# A nanobody against a DUF952 protein

The starting design is a nanobody (VHH) modelled with all three CDRs and part of its framework against a DUF952 domain-containing protein from Alphaproteobacteria. Structures and binding outcomes alike are computed predictions, not measurements.

Target sequence: MTAVFKILSLDDWADARRAGVVAPAPIDVKDGCIHLSAEDQVLETARLHFAGRDDLVAVEFAAEDFGDALKWEASRGGALFPHLYAPLPASKAIRARRLSRRISGRYELGEVVS

Starting nanobody: QVQLQESGGGLVQAGGSLRLSCAASGTIFGINLMGWYRQAPGKEREFVATIMKGQGADYADSVKGRFTISRDNAKNTVYLQMNSLKPEDTAVYYCAVWALVDADTLTVKSYWGQGTQVTVSS

In silico complex, binder last:
């Protein structure tokens, strides 16, 4: 099983559970795909793009659940990132973990919140 | 603001077909995800189908093989082709869109239609 993650606010994750689908982020709207992170990318993604937020969760999914709709594509810096070209069902979430900030401001994966 | 205009509901005999349409209008800077939900009397709203801008789609198990979701990106319109209809498909069908509505703040919001009645008689 290959883990991939979507970073959301707590409110957006609650909305996703009610709607049955994760709402696309603005970048997902612009690029026409759902941007996800590999396990070794998720904390840097939080640091680079969500800095200062205390209301975040990382929602885990299995890459294998999406078949050919999940593509590993080069992004800024040349590293491969998982892009999903299909809707992201909330029901496929394995778990959601709080992204906790250390005193230094760096993120770490925290407690399971759903 | 985003307005949704649904159409295509009605009364149909079991085994028949209907095509629902939903057009989104207003201040919209992009729509990646559109979909259909339904609610039968006395039941919770349930997911039917969603579709991405690039046409990737997801369906509830109960409708796979019978319903087809599609979208016309130029018209910001989503469709639901419903074939082989069963009395169990009787419900109010709601269109949903997730739209980027503020280019400066990069805000995505969900919008829901008023619903269109589908009634499938035995």
């Amino acid at each position: 099983m290959t883990a991939v993650f979507k970073i959301l606010s707590l409110d957006d994750w609650a909305d996703a559970r009610r709607a049955g689908v994760v709402a696309p982020a603005p970048i997902d709207v612009k690029d026409g795909c759902i941007h996800l992170s590999a396990e070794d990318q998720v904390l840097e993604t939080a640091r680079l793009h969500f800095a200062g937020r205390d209301d975040l969760v990382a929602v885990e999914f299995a890459a294998e659940d999406f078949g050919d709709a999940l593509k590993w594509e080069a992004s800024r810096g040349g590293a491969l990132f998982p892009h999903l070209y299909a809707p992201l069902p909330a029901s496929k979430a394995i778990r959601a973990r709080r992204l906790s900030r250390r005193i230094s401001g760096r993120y770490e994966l925290g407690e399971v919140v759903s | 603001q985003v307005q949704l205009q649904e159409s295509g509901g009605g009364l149909v005999q079991a085994g028949g077909s209907l095509r629902l349409s939903c057009a989104a209008s207003g201040t919209i800077f992009g729509i990646n995800l559109m979909g259909w939900y339904r609610q039968a009397p006395g039941k919770e709203r349930e997911f039917v189908a969603t579709i991405m801008k690039g046409q990737g789609a997801d369906y509830a198990d109960s409708v796979k093989g019978r319903f087809t979701i599609s979208r016309d990106n130029a018209k910001n319109t989503v469709y639901l082709q419903m074939n082989s209809l069963k009395p169990e498909d009787t419900a109010v069908y709601y269109c949903a869109v997730w739209a980027l509505v503020d280019a400066d703040t990069l805000t995505v919001k969900s919008y829901w239609g008023q619903g269109t009645q589908v009634t499938v008689s035995s």

Numbering runs sequentially along each chain, without an antibody scheme. CDR1 and CDR3 cover the target's loop from Val21 to Pro24 and the helical stretch from Pro26 to Val29. CDR2 lies over the loop containing target Pro87, and framework Tyr37 hydrogen-bonds to the backbone of target Ala19. Each variant is compared with its parent, the best design so far.

## CDR1 and CDR2 on the target's loops

Q: Binder Ile51 only grazes target Pro87. Which way does predicted affinity move with isoleucine 51 to valine?

A: Sharply downward, with no reliable pose. So faint a contact does not explain the loss; the isoleucine may instead support CDR2 from within.

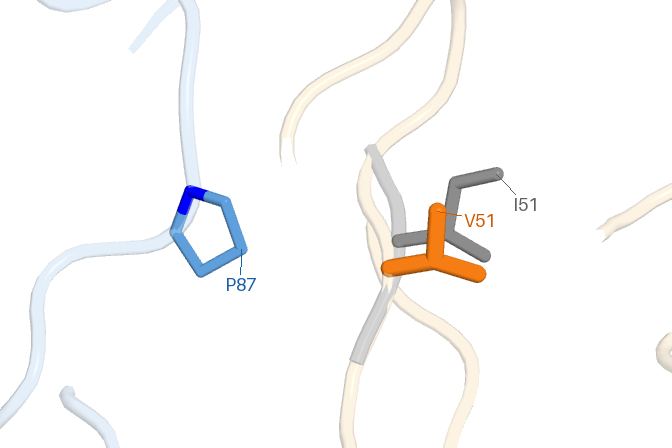
Isoleucine 51 to valine near target Pro87, with the old side chain gray, the new one orange and target residues blue. Here and below, any dashes link polar atoms that lie close in one sampled model; the description keeps to bonds found in a majority of the models.

Q: Binder Leu33 rests on target Val21, Pro24 and Pro87. Does leucine 33 to tyrosine give a stronger or weaker predicted binder?

A: Much weaker, and the model cannot place it confidently. A bulky ring may fit poorly between these two target loops.

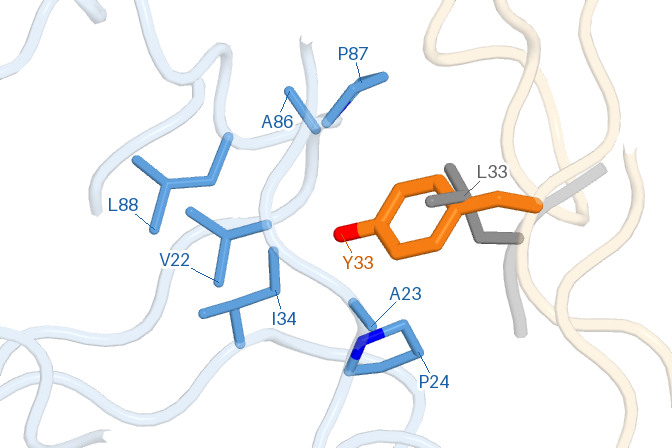
Leucine 33 to tyrosine among target Pro24, Ile34 and Pro87.

Q: Binder Gly30 brushes target Val29, while binder Asn32 contacts target Pro24, Val29 and Gly32 and hydrogen-bonds to the Asp28 backbone. Would glycine 30 to tyrosine plus asparagine 32 to histidine be preferred over the parent?

A: No, the parent is predicted to bind far better. No dependable pose emerges, and either ring could be responsible.

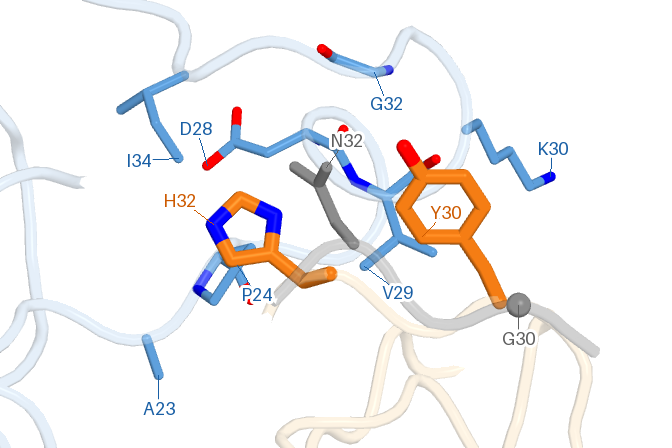
Glycine 30 to tyrosine and asparagine 32 to histidine, overlaid on the parent's pose near target Pro24, Asp28 and Val29.

Q: Binder Gly30 and Ala57 lie just within reach of target Val29 and Pro87, respectively. Would glycine 30 to arginine with alanine 57 to leucine alter predicted binding?

A: Yes, it becomes far weaker. Arg30 meets target Val29 and hydrogen-bonds to the Lys30 backbone, while Leu57 stays peripheral. Binder Asn32, however, loses its hydrogen bond and its contact with target Gly32. CDR1 may need glycine's flexibility, though neither mutation is isolated.

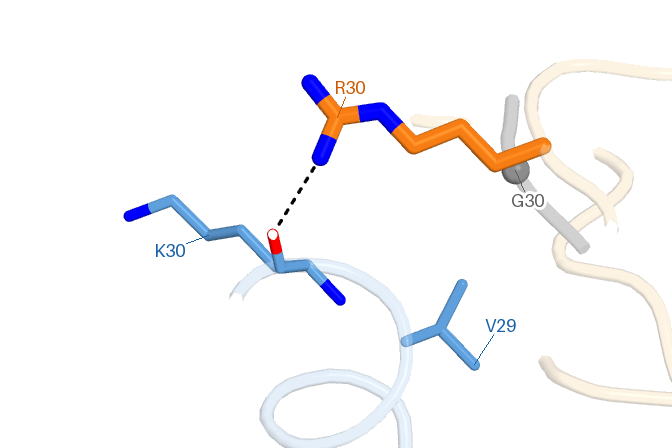
Glycine 30 to arginine beside target Val29 and Lys30.

Q: Binder Gly56 skims target Tyr85, Ala86 and Pro87. Is glycine 56 to asparagine a predicted gain in affinity?

A: No, it is a large loss. Asn56 contacts target Tyr85 and Ala86 and hydrogen-bonds to the Tyr85 backbone, while binder Asn32 leaves target Gly32. These changes offer no clear explanation.

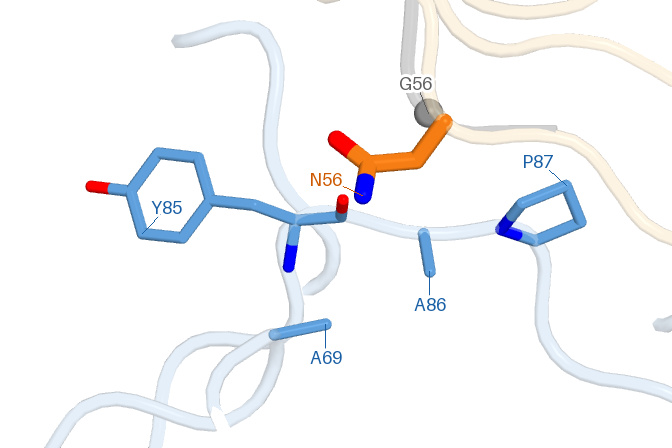
Glycine 56 to asparagine beside target Tyr85, Ala86 and Pro87.

## The CDR3 edge and the CDR2 turn

Q: The parent is still the starting design, whose Leu106 lies against target Pro26. Where does leucine 106 to glutamate take predicted affinity?

A: Upward, and this variant becomes the parent. Glu106 keeps the Pro26 contact and forms a salt bridge with target Lys30. Its carbon stem probably serves for packing while its tip supplies a complementary charge.

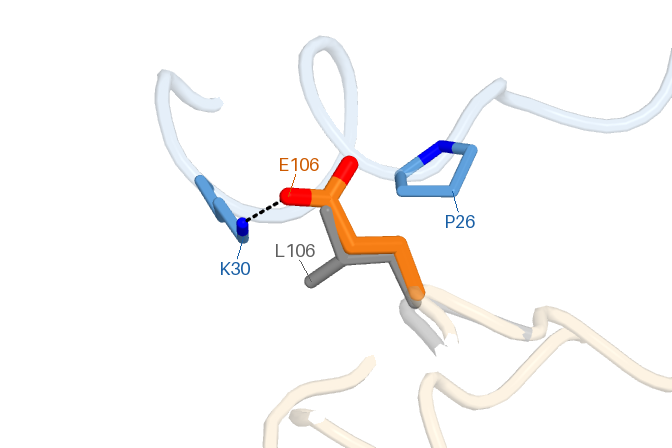
Leucine 106 to glutamate with target Pro26 and Lys30.

Q: Binder Gly56 hovers by target Tyr85, Ala86 and Pro87, and binder Ser110 has no lasting target contact. With glycine 56 to alanine and serine 110 to leucine, is modelled binding stronger or weaker?

A: Stronger, and both mutations are carried forward. Ala56 settles on target Ala86, while Leu110 remains off the interface. The methyl group plausibly fills a small gap, but the credit cannot be divided.

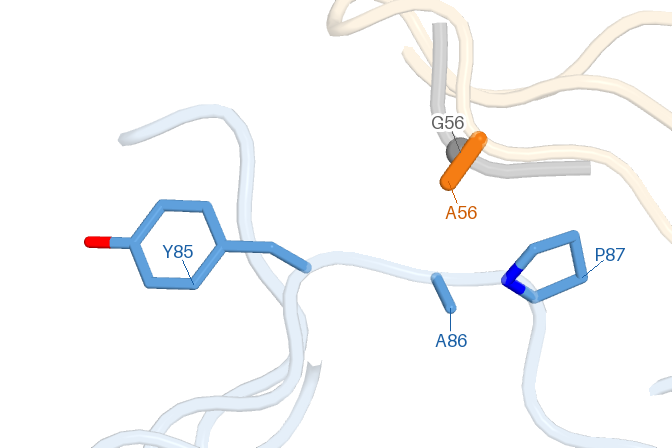
Glycine 56 to alanine by target Tyr85, Ala86 and Pro87.

Q: In this parent's model, binder Glu106 holds steadily only to target Pro26. Would the predictions prefer glutamate 106 to tyrosine?

A: No, the parent is expected to bind better. Tyr106 also rests on Pro26, so packing does not explain the difference. Losing the negative charge near target Lys30 may, even without a steady salt bridge here.

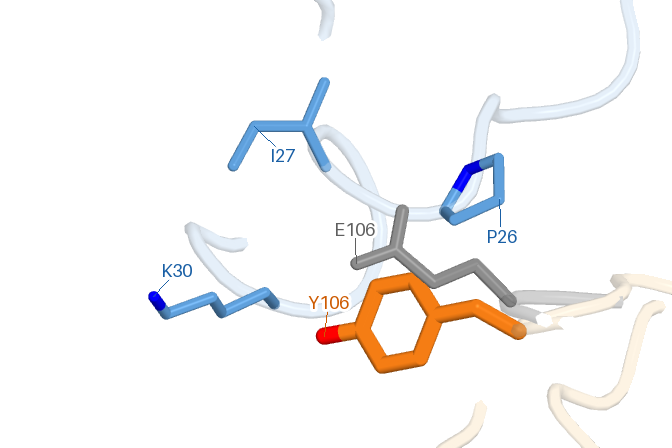
Glutamate 106 to tyrosine near target Pro26, Ile27 and Lys30.

## Around target Ile34 and Pro87

Q: Binder Asn32 touches target Pro24, Val29 and Gly32 and hydrogen-bonds to the Asp28 backbone. Would asparagine 32 to leucine change predicted binding?

A: Yes, it strengthens, giving a new parent. Leu32 gives up the hydrogen bond but nestles against target Pro24, Asp28, Val29, Gly32 and Cys33, while binder Met52 loses Cys33. This largely nonpolar hollow seems to suit a hydrocarbon better than a similarly sized amide.

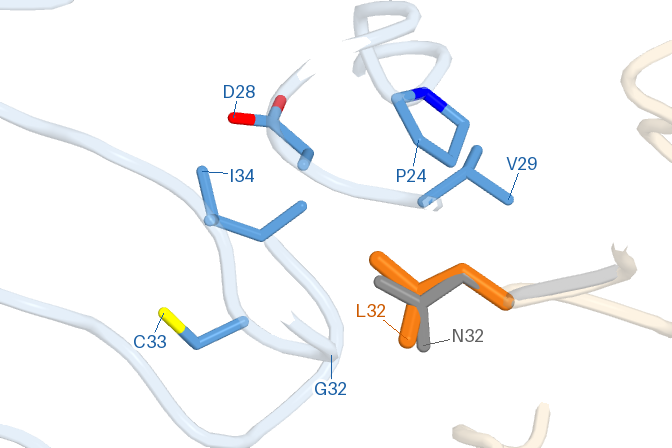
Asparagine 32 to leucine among target Pro24, Asp28, Val29, Gly32 and Cys33.

Q: Binder Ala56 sits on target Ala86. Does alanine 56 to aspartate raise predicted affinity?

A: No, it is about unchanged, so alanine stays. Asp56 reaches target Tyr85 as well as Ala86. Since aspartate is tolerated, size alone is unlikely to explain the earlier asparagine result, although the parents differ.

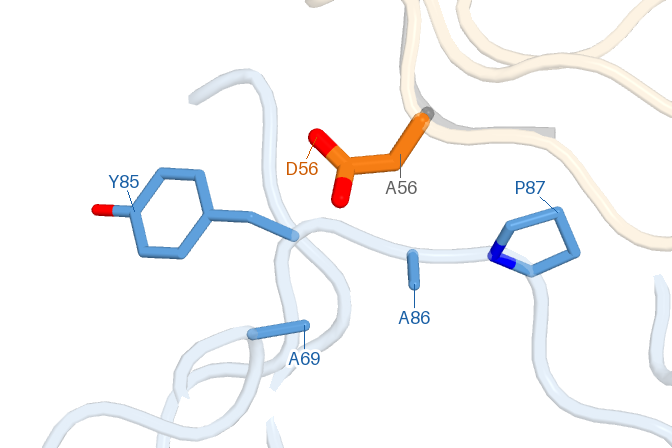
Alanine 56 to aspartate beside target Tyr85 and Ala86.

Q: Binder Asp58 leans on target Pro87 and Pro89. In which direction does aspartate 58 to tyrosine move computed affinity?

A: Neither; it holds about level, and aspartate stays. Tyr58 keeps both prolines and hydrogen-bonds to target Ser91, while target Val21 trades binder Leu33 for Phe47. The gains and losses may cancel.

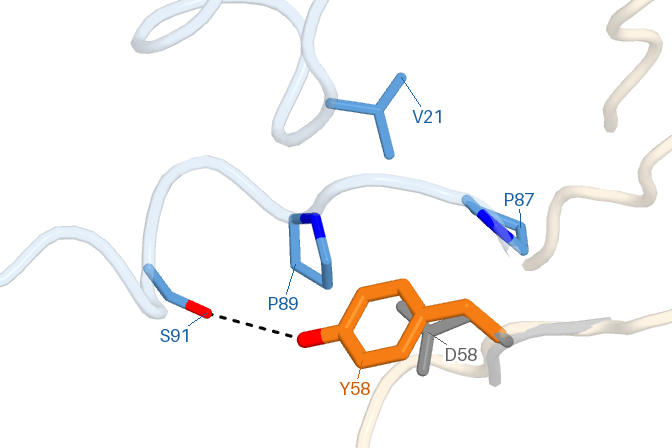
Aspartate 58 to tyrosine near target Pro87, Pro89 and Ser91.

Q: Binder Met52 stretches across target Ile34, Tyr85, Ala86 and Pro87. Does methionine 52 to tryptophan make a stronger or weaker predicted binder?

A: Far weaker. Trp52 keeps those contacts and takes target Cys33 from binder Leu32, while binder Leu100 loses target Lys30. The rigid ring probably crowds its neighbors where methionine can bend.

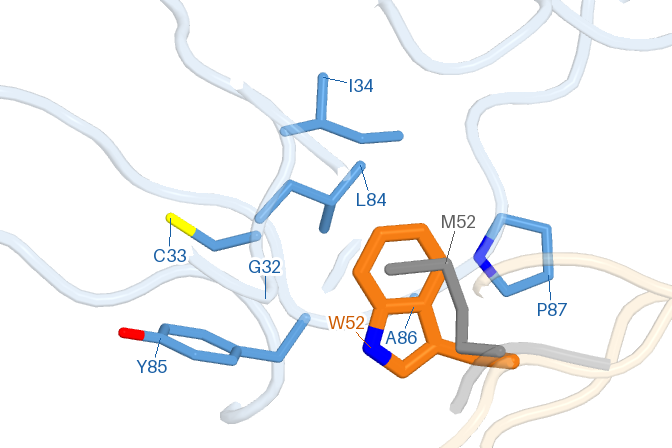
Methionine 52 to tryptophan against target Cys33, Ile34, Tyr85, Ala86 and Pro87.

Q: Binder Met52 covers that same patch, and in this parent Glu106 contacts target Pro26 and forms a salt bridge with Lys30. Would methionine 52 to valine plus glutamate 106 to glutamine be preferred?

A: No, predicted binding is much poorer. Val52 only grazes target Pro24, Gln106 scarcely reaches Pro26, and binder Leu100 loses target Lys30. Shorter reach and lost charge could both contribute.

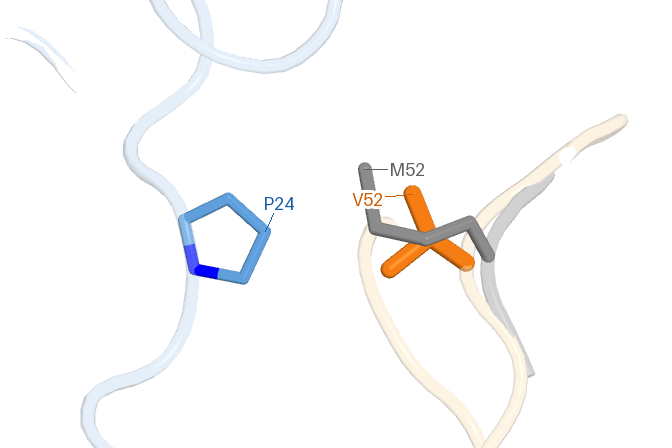
Methionine 52 to valine near target Pro24, with the parent overlaid on the variant's pose.

Q: Binder Leu33 touches target Val21, Pro24 and Pro87, and binder Ala56 touches target Ala86. Would leucine 33 to phenylalanine with alanine 56 to valine shift predicted binding?

A: Yes, it weakens greatly. Phe33 loses target Val21, and Val56 moves to Tyr85. Binder Tyr37 lets go of target Ala19, and binder Met52 swaps target Ile34 for Cys33. Crowding at position 33 would fit the tyrosine result, but valine may share the blame.

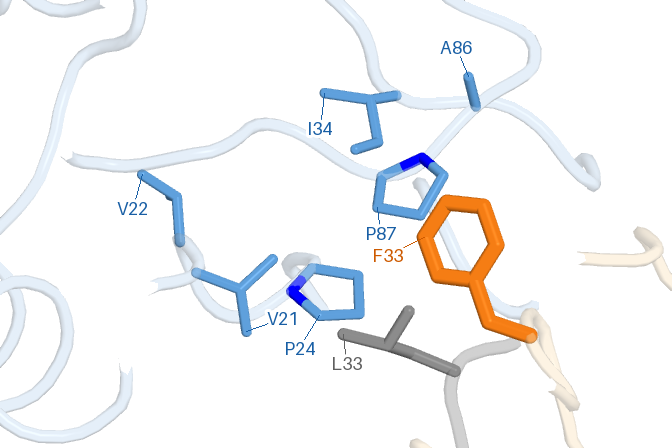
Leucine 33 to phenylalanine among target Val21, Pro24 and Pro87.

Q: Binder Ile51 is marginal to target Pro87. Is isoleucine 51 to glutamine expected to improve affinity?

A: No, predicted affinity falls steeply. Gln51 makes no lasting target contact and the pose shifts: binder Leu32 leaves target Pro24, Asp28 and Gly32 for Pro26, while binder Met52 picks up Pro24 and Val29. As with valine, disturbed support for CDR2 is a plausible cause.

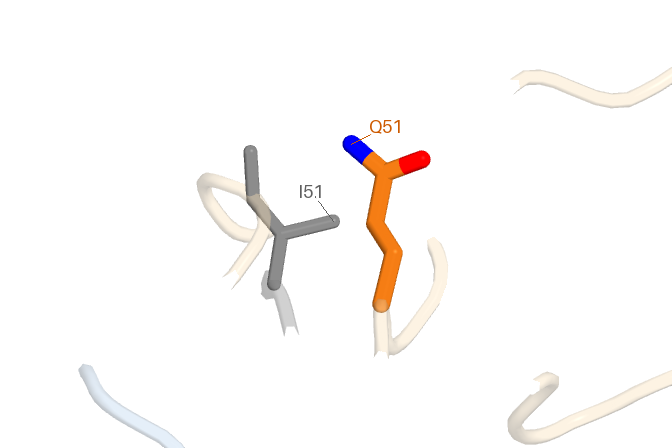
Isoleucine 51 to glutamine, with no target residue near enough to draw.

## Along the target's helical stretch

Q: Binder Thr107 only brushes target Pro26. Which way does threonine 107 to aspartate move predicted affinity?

A: It stays about where it is, and threonine is kept. Asp107 is equally peripheral, so its charge probably finds no partner.

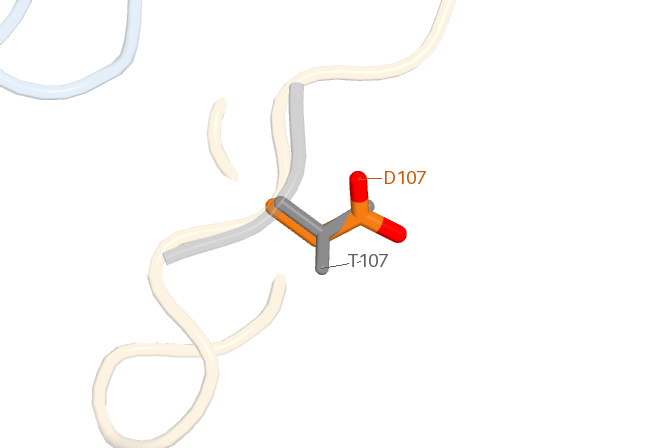
Threonine 107 to aspartate, with no target residue close enough to show.

Q: Binder Leu32 occupies the hollow lined by target Pro24, Asp28, Val29, Gly32 and Cys33. Is the leucine 32 to phenylalanine variant a stronger or weaker predicted binder?

A: Much weaker. Phe32 keeps these contacts and adds target Ile34, but binder Met52 loses Ile34 and binder Leu100 loses target Lys30. The ring seems to overfill the space.

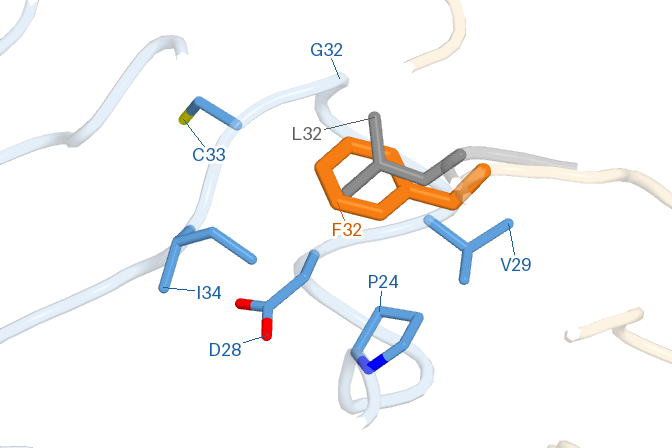
Leucine 32 to phenylalanine among target Pro24, Val29, Cys33 and Ile34.

## What this target wants

The best design combines asparagine 32 to leucine, glycine 56 to alanine, leucine 106 to glutamate and serine 110 to leucine. It is predicted to bind far better than the start, with a confidently modelled interface.

Final nanobody: QVQLQESGGGLVQAGGSLRLSCAASGTIFGILLMGWYRQAPGKEREFVATIMKGQAADYADSVKGRFTISRDNAKNTVYLQMNSLKPEDTAVYYCAVWALVDADTETVKLYWGQGTQVTVSS

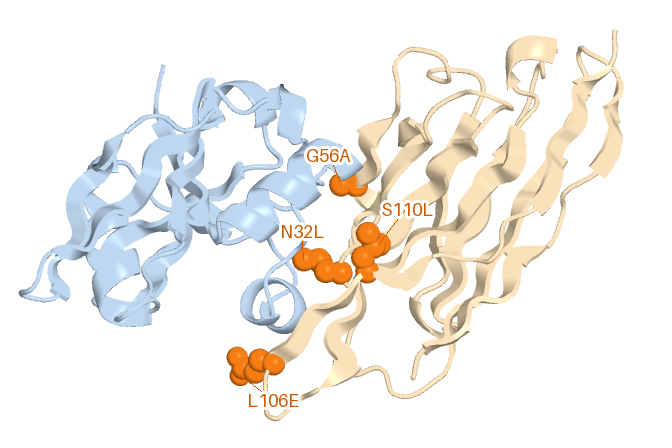
The final complex, with the target pale blue, the binder pale orange and the mutated side chains as orange spheres.

The predictions favor medium-sized, nonaromatic hydrophobic side chains at the binder's center: Leu32 between target Pro24 and Cys33, Leu33 bridging Val21 and Pro87, and flexible Met52 across Ile34 and Ala86. At the edge they favor Glu106 facing target Lys30, and alanine or aspartate at position 56. Binder Tyr37, Thr50, Trp98, Leu100 and Val108 also carry the interface, but are never varied.

Binder positions 58 and 107 tolerate the changes tried. The predictions argue against rings at 32, 33 and 52, asparagine at 56, removing the charge at 106 and replacing Ile51. Gly30 is also safer kept, though it is only changed in pairs. Here an added contact tends not to help when neighboring residues lose theirs.